Reshaping an antibody against an OmpR/PhoB-type domain

The starting design is an antibody Fv that sits across strands, loops and neighboring helices of an OmpR/PhoB-type domain-containing protein. All structures and binding outcomes here are predicted, not measured.

Target: MTKPFSPKELVARLRAVFRRIETATSTGSEMIRIAGLTLDVPRMRVTSELREIEELTPTEFELLATLTRQPGRVFTRAQLLDAIHGVAFESYERAIDAHIKNIRRKIEVKAGEPKYILTVYGVGYKFADK

Starting design: VH: EVQLLESGGGLVQPGGSLRLSCAASGFTLSGYGMSWVRQAPGKGLEWVSAIFEKYGIIYYADSVKGRFTISRDNSKNTLYLQMNSLRAEDTAVYYCAKGKGQTAILDFWGQGTLVTVSS VL: DIQMTQSPSSLSASVGDRVTITCRASQSVDDALNWYQQKPGKAPKLLIYAASKLQSGVPSRFSGSGSGTDFTLTISSLQPEDFATYYCQQLIFETKTFGQGTKVEIK

Antibody residues are marked HC (heavy chain) or LC (light chain) and numbered sequentially along each chain; unmarked residues belong to the target. HC CDR3 and the LC loops surround Y121 and G122, while HC CDR2 covers V74, T76, V120 and V123. The LC also reaches a charged helix bearing E93, R94 and D97. Each variant is compared with the working design, the best so far.

The first variant combines HC T103Y and LC I92P. The threonine rests on Y121, while the isoleucine grazes R77, D97 and Y125. Predicted binding is about unchanged, and neither edit is kept. The variant cannot be placed reliably on the target, so contacts offer no explanation.

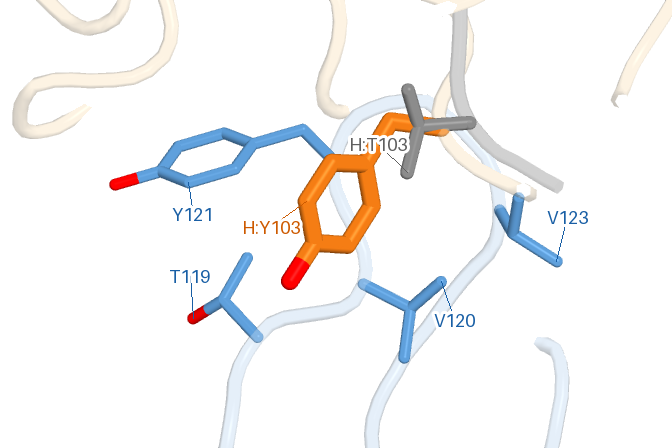
HC T103Y near T119, V120, Y121 and V123, with the old side chain gray, the new one orange and target residues blue. Here and below, any dashes link polar atoms that lie close in one sampled model; the text follows the consensus of the predictions, so the two can differ.

Next come LC L91I and LC F93G. The leucine lies against Y121 and G122 and shares a backbone hydrogen bond with G122; the phenylalanine leans on R94. The pair is expected to help and enters the working design. LC I91 preserves the leucine's contacts, while LC G93 only brushes R77 and G122. Glycine may let the loop settle more comfortably, though either edit could be responsible.

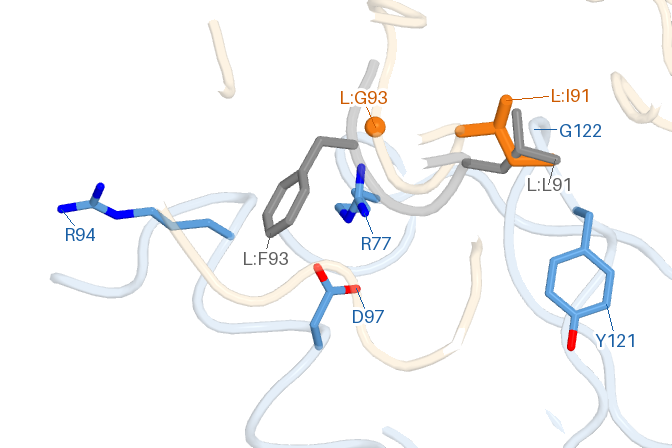
LC L91I and LC F93G with R77, R94, D97, Y121 and G122.

LC A32Q lengthens a small side chain that touches Y121. It is predicted to boost binding and is kept. Glutamine still meets Y121 and adds a hydrogen bond to the G122 backbone, while LC I91 loses its own. The likely advantage is a side chain long enough to lie along the ring and reach the backbone with its amide.

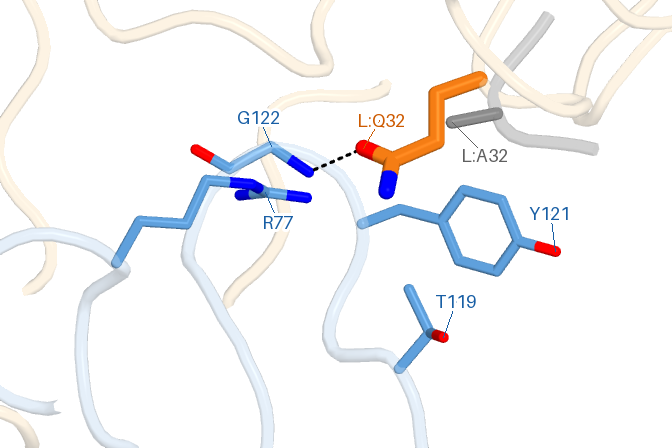
LC A32Q beside R77, T119, Y121 and G122.

HC Q102E, HC I105A and LC I92T arrive together. HC Q102 skims V120 and V123, HC I105 rests on Y121, and LC I92 now contacts R77 and D97, hydrogen bonding to R77 through its backbone. The combination is expected to hurt greatly and is dropped. No dependable pose emerges. Shrinking both isoleucines may sacrifice hydrophobic contact, but the added charge could also matter.

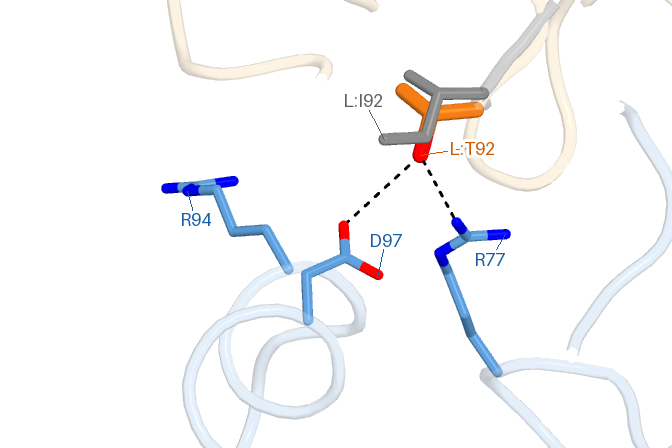
LC I92T with R77, R94 and D97.

LC Q32A and LC I91L restore starting residues, replacing the glutamine that bonds to G122 and the isoleucine against Y121 and G122. This is predicted to diminish binding, so the working design stands. LC L91 regains its backbone bond to G122, but the glutamine's bond disappears, as does one from LC Q27 to R94. The result fits a useful role for LC Q32.

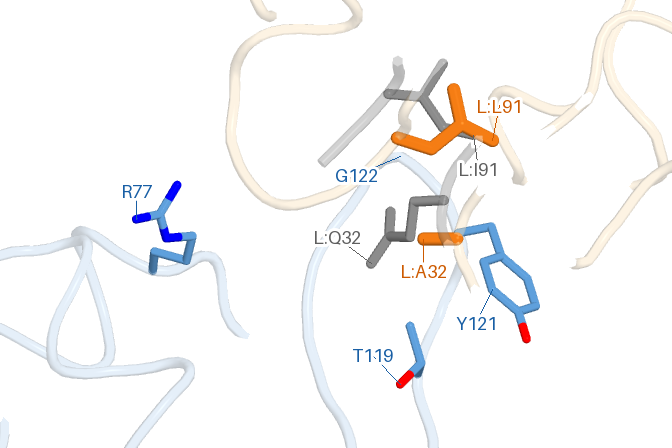
LC Q32A and LC I91L near R77, T119, Y121 and G122.

LC I91M swaps the branched side chain against Y121 and G122 for a flexible one. The predicted effect is roughly neutral, and isoleucine stays. Methionine touches the same residues, although LC Q27 loses its hydrogen bond to R94. The position seems to tolerate different hydrophobic shapes of similar size.

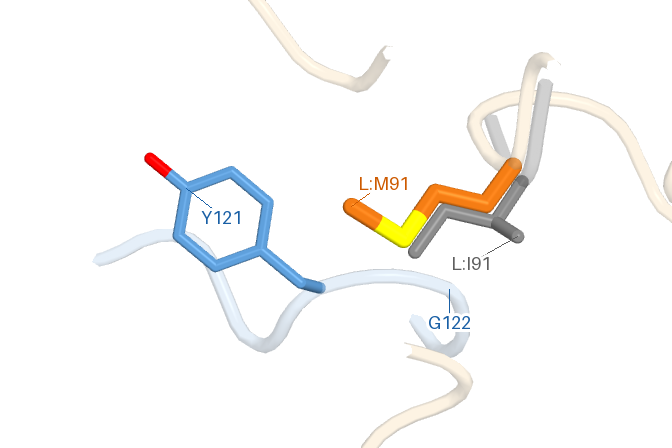
LC I91M beside Y121 and G122.

HC Y55H and HC A104L replace a tyrosine covering V74, V120 and V123 and an alanine that touches G122 and bonds, backbone to backbone, with Y121. Together they are expected to help, and both carry forward. HC H55 retains only V74, while HC I57 gains V123. HC L104 keeps the backbone bond, though it and LC K96 stop packing against G122. The smaller ring may let HC CDR2 resettle, but the contacts do not clearly explain the gain.

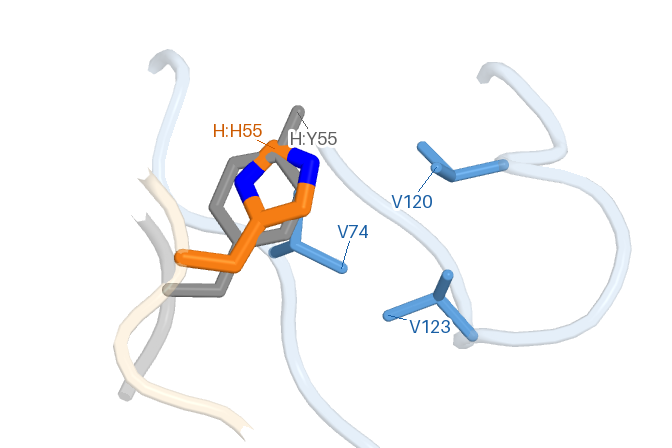
HC Y55H with V74, V120 and V123.

Another variant carries HC L104A, LC D31S and LC E94S. The leucine's backbone bonds to Y121, the aspartate touches and hydrogen bonds to Y121, and the glutamate sits near the similarly charged E93. The set is predicted to diminish binding and is discarded. HC A104 keeps the backbone bond and, like LC K96, regains packing on G122, but LC S31 scarcely reaches Y121 and LC S94 scarcely reaches E93. Losing the aspartate's grip or the leucine's bulk plausibly outweighs any relief from repulsion.

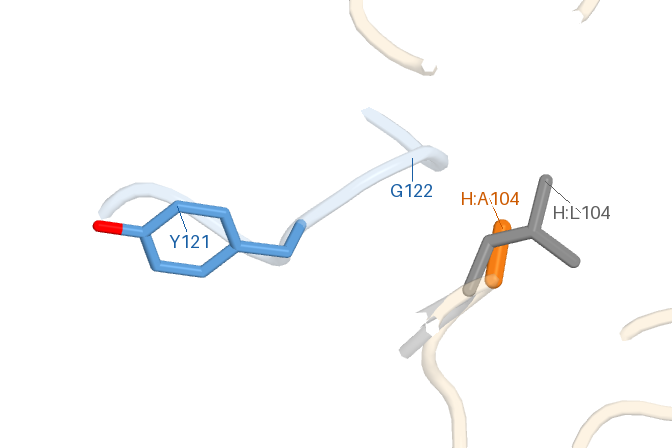
HC L104A beside Y121 and G122.

HC F52I, HC Y59F and LC K96R alter a phenylalanine lying on V123, a tyrosine hydrogen bonded to the V123 backbone, and a lysine bonded to the G122 backbone. They are predicted to boost binding, and all join the working design. HC I52 and LC R96 preserve the old contacts, while HC F59 trades its bond for packing on T76 and V123. Nearby, HC H55 gains R73 and a bond to the V74 backbone, and HC L104 meets G122; LC I92 loses its bond to R77. A snugger HC CDR2 is a plausible cause, though no edit is isolated.

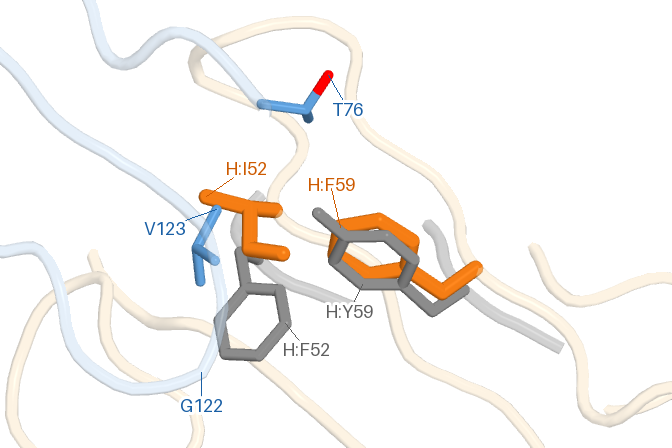
HC Y59F and HC F52I with T76, G122 and V123.

LC I91V shortens the side chain against Y121 and G122, while LC E94L removes the charge near E93. The pair is expected to hurt considerably and is set aside. Valine keeps both contacts and forms a backbone bond with G122, but LC Q32 loses its bond there, and leucine hardly meets E93. Disturbing the glutamine may be costly, as may leaving a hydrophobic side chain with little to cover.

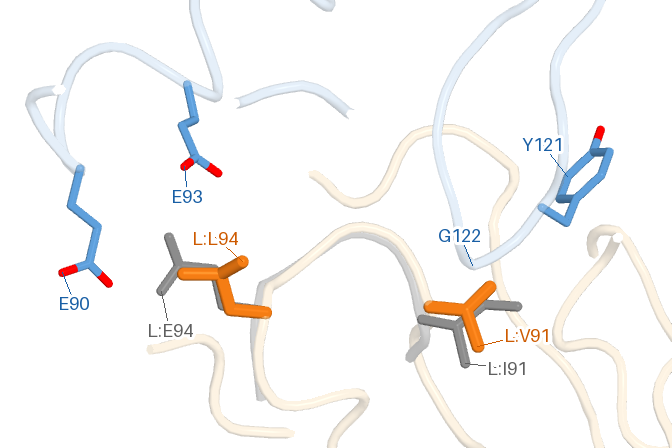
LC I91V and LC E94L near E90, E93, Y121 and G122.

LC I91R, LC I92V and LC R96W change residues that respectively contact Y121 and G122, lean on R94, and bond to the G122 backbone. Predicted binding diminishes sharply, and none is kept. The variant has no trustworthy placement. A charge in a hydrophobic position and a bulky ring in a polar one could each disrupt the fit around G122.

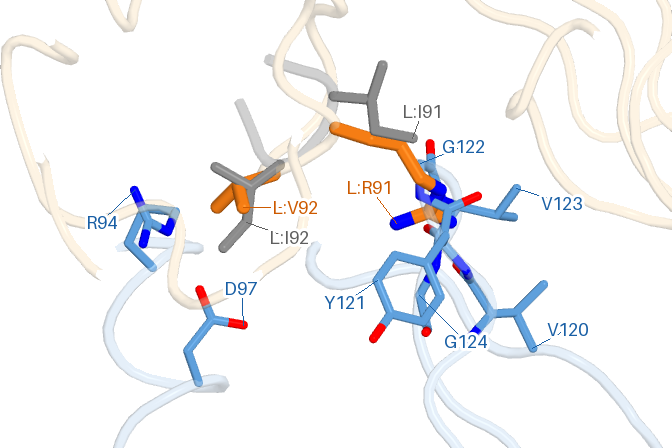
LC I91R and LC I92V laid onto the working design's pose, with R94, D97, V120, Y121, G122, V123 and G124.

LC A50L enlarges an alanine resting on Y121. This edit is expected to hurt, so alanine remains. Leucine still touches Y121, but LC D31 loses its packing and hydrogen bond there, and LC Q32 loses its bond to G122. The extra bulk probably pushes these neighbors away from their partners.

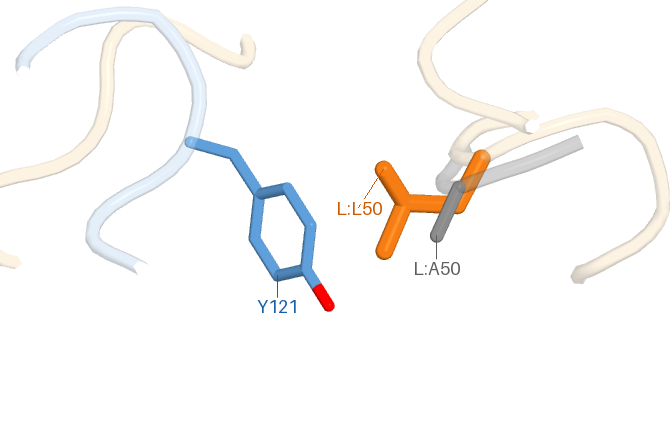
LC A50L beside Y121.

HC I57L, LC D30Y and LC D31I replace an isoleucine spanning V74, T76 and V123, an aspartate near D97, and the aspartate bonded to Y121. They are predicted to diminish binding greatly and are not adopted. The pose is too uncertain to read new contacts. Losing LC D31 is a reasonable suspect, given the earlier serine variant, but that too carried other edits.

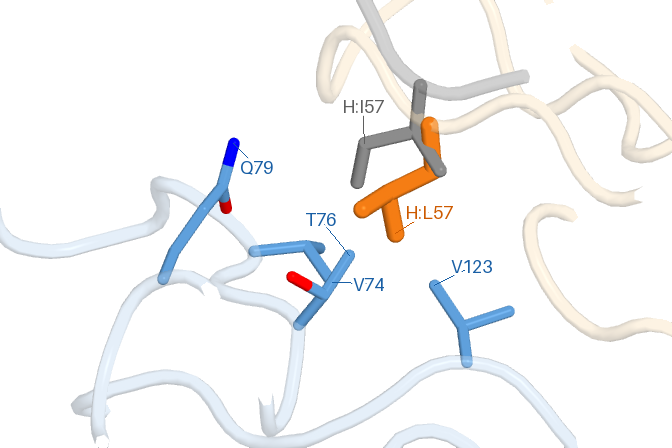
HC I57L laid onto the working design's pose, with V74, T76, Q79 and V123.

HC I57M and LC D30V revisit the isoleucine over V74, T76 and V123 and the aspartate near D97. These edits are expected to hurt badly, leaving the working design in place. Methionine covers the same residues, valine meets D97, and LC I92 regains its bond to R77. However, HC H55 loses R73 and its bond to V74, and HC F59 leaves V123. Methionine may unsettle its loop, or losing the aspartate may shift the whole antibody.

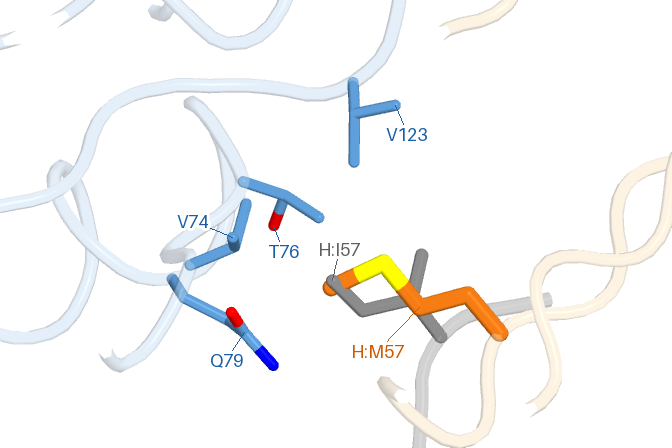
HC I57M with V74, T76, Q79 and V123.

The best design carries HC F52I, HC Y55H, HC Y59F, HC A104L, LC A32Q, LC L91I, LC F93G and LC K96R. It is predicted to bind far better than the start, with a confidently modelled interface.

Final design: VH: EVQLLESGGGLVQPGGSLRLSCAASGFTLSGYGMSWVRQAPGKGLEWVSAIIEKHGIIFYADSVKGRFTISRDNSKNTLYLQMNSLRAEDTAVYYCAKGKGQTLILDFWGQGTLVTVSS VL: DIQMTQSPSSLSASVGDRVTITCRASQSVDDQLNWYQQKPGKAPKLLIYAASKLQSGVPSRFSGSGSGTDFTLTISSLQPEDFATYYCQQIIGETRTFGQGTKVEIK

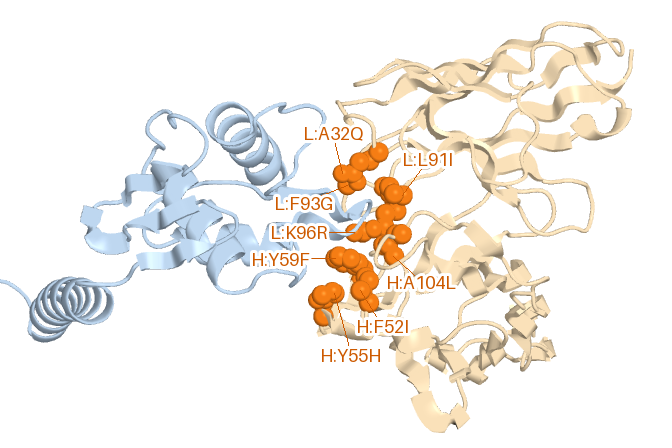
The final complex, with the target pale blue, the antibody pale orange and side chains that differ from the start as orange spheres.

The predictions favor a binder that encloses Y121 and hydrogen bonds to the backbone around it. That means hydrophobic side chains at LC 91 and HC 105, a small one at LC 50, and a backbone bond from HC 104, where leucine is retained. LC D31 bonds to Y121, while LC Q32 and LC R96 bond to G122; the glutamine is the only gain shown by an edit on its own. Over V74, T76 and V123, the favored combination is hydrophobic HC I52, HC I57 and HC F59, with HC H55 reaching the V74 backbone.

The predictions argue against bulk at LC 50 and, less directly, against shrinking HC I105 or LC I92, or making LC 91 smaller or charged. They also give no support to removing the acids at LC 30 and LC 94: although these sit near like charges, every variant that replaces one, always alongside other edits, is expected to bind less well.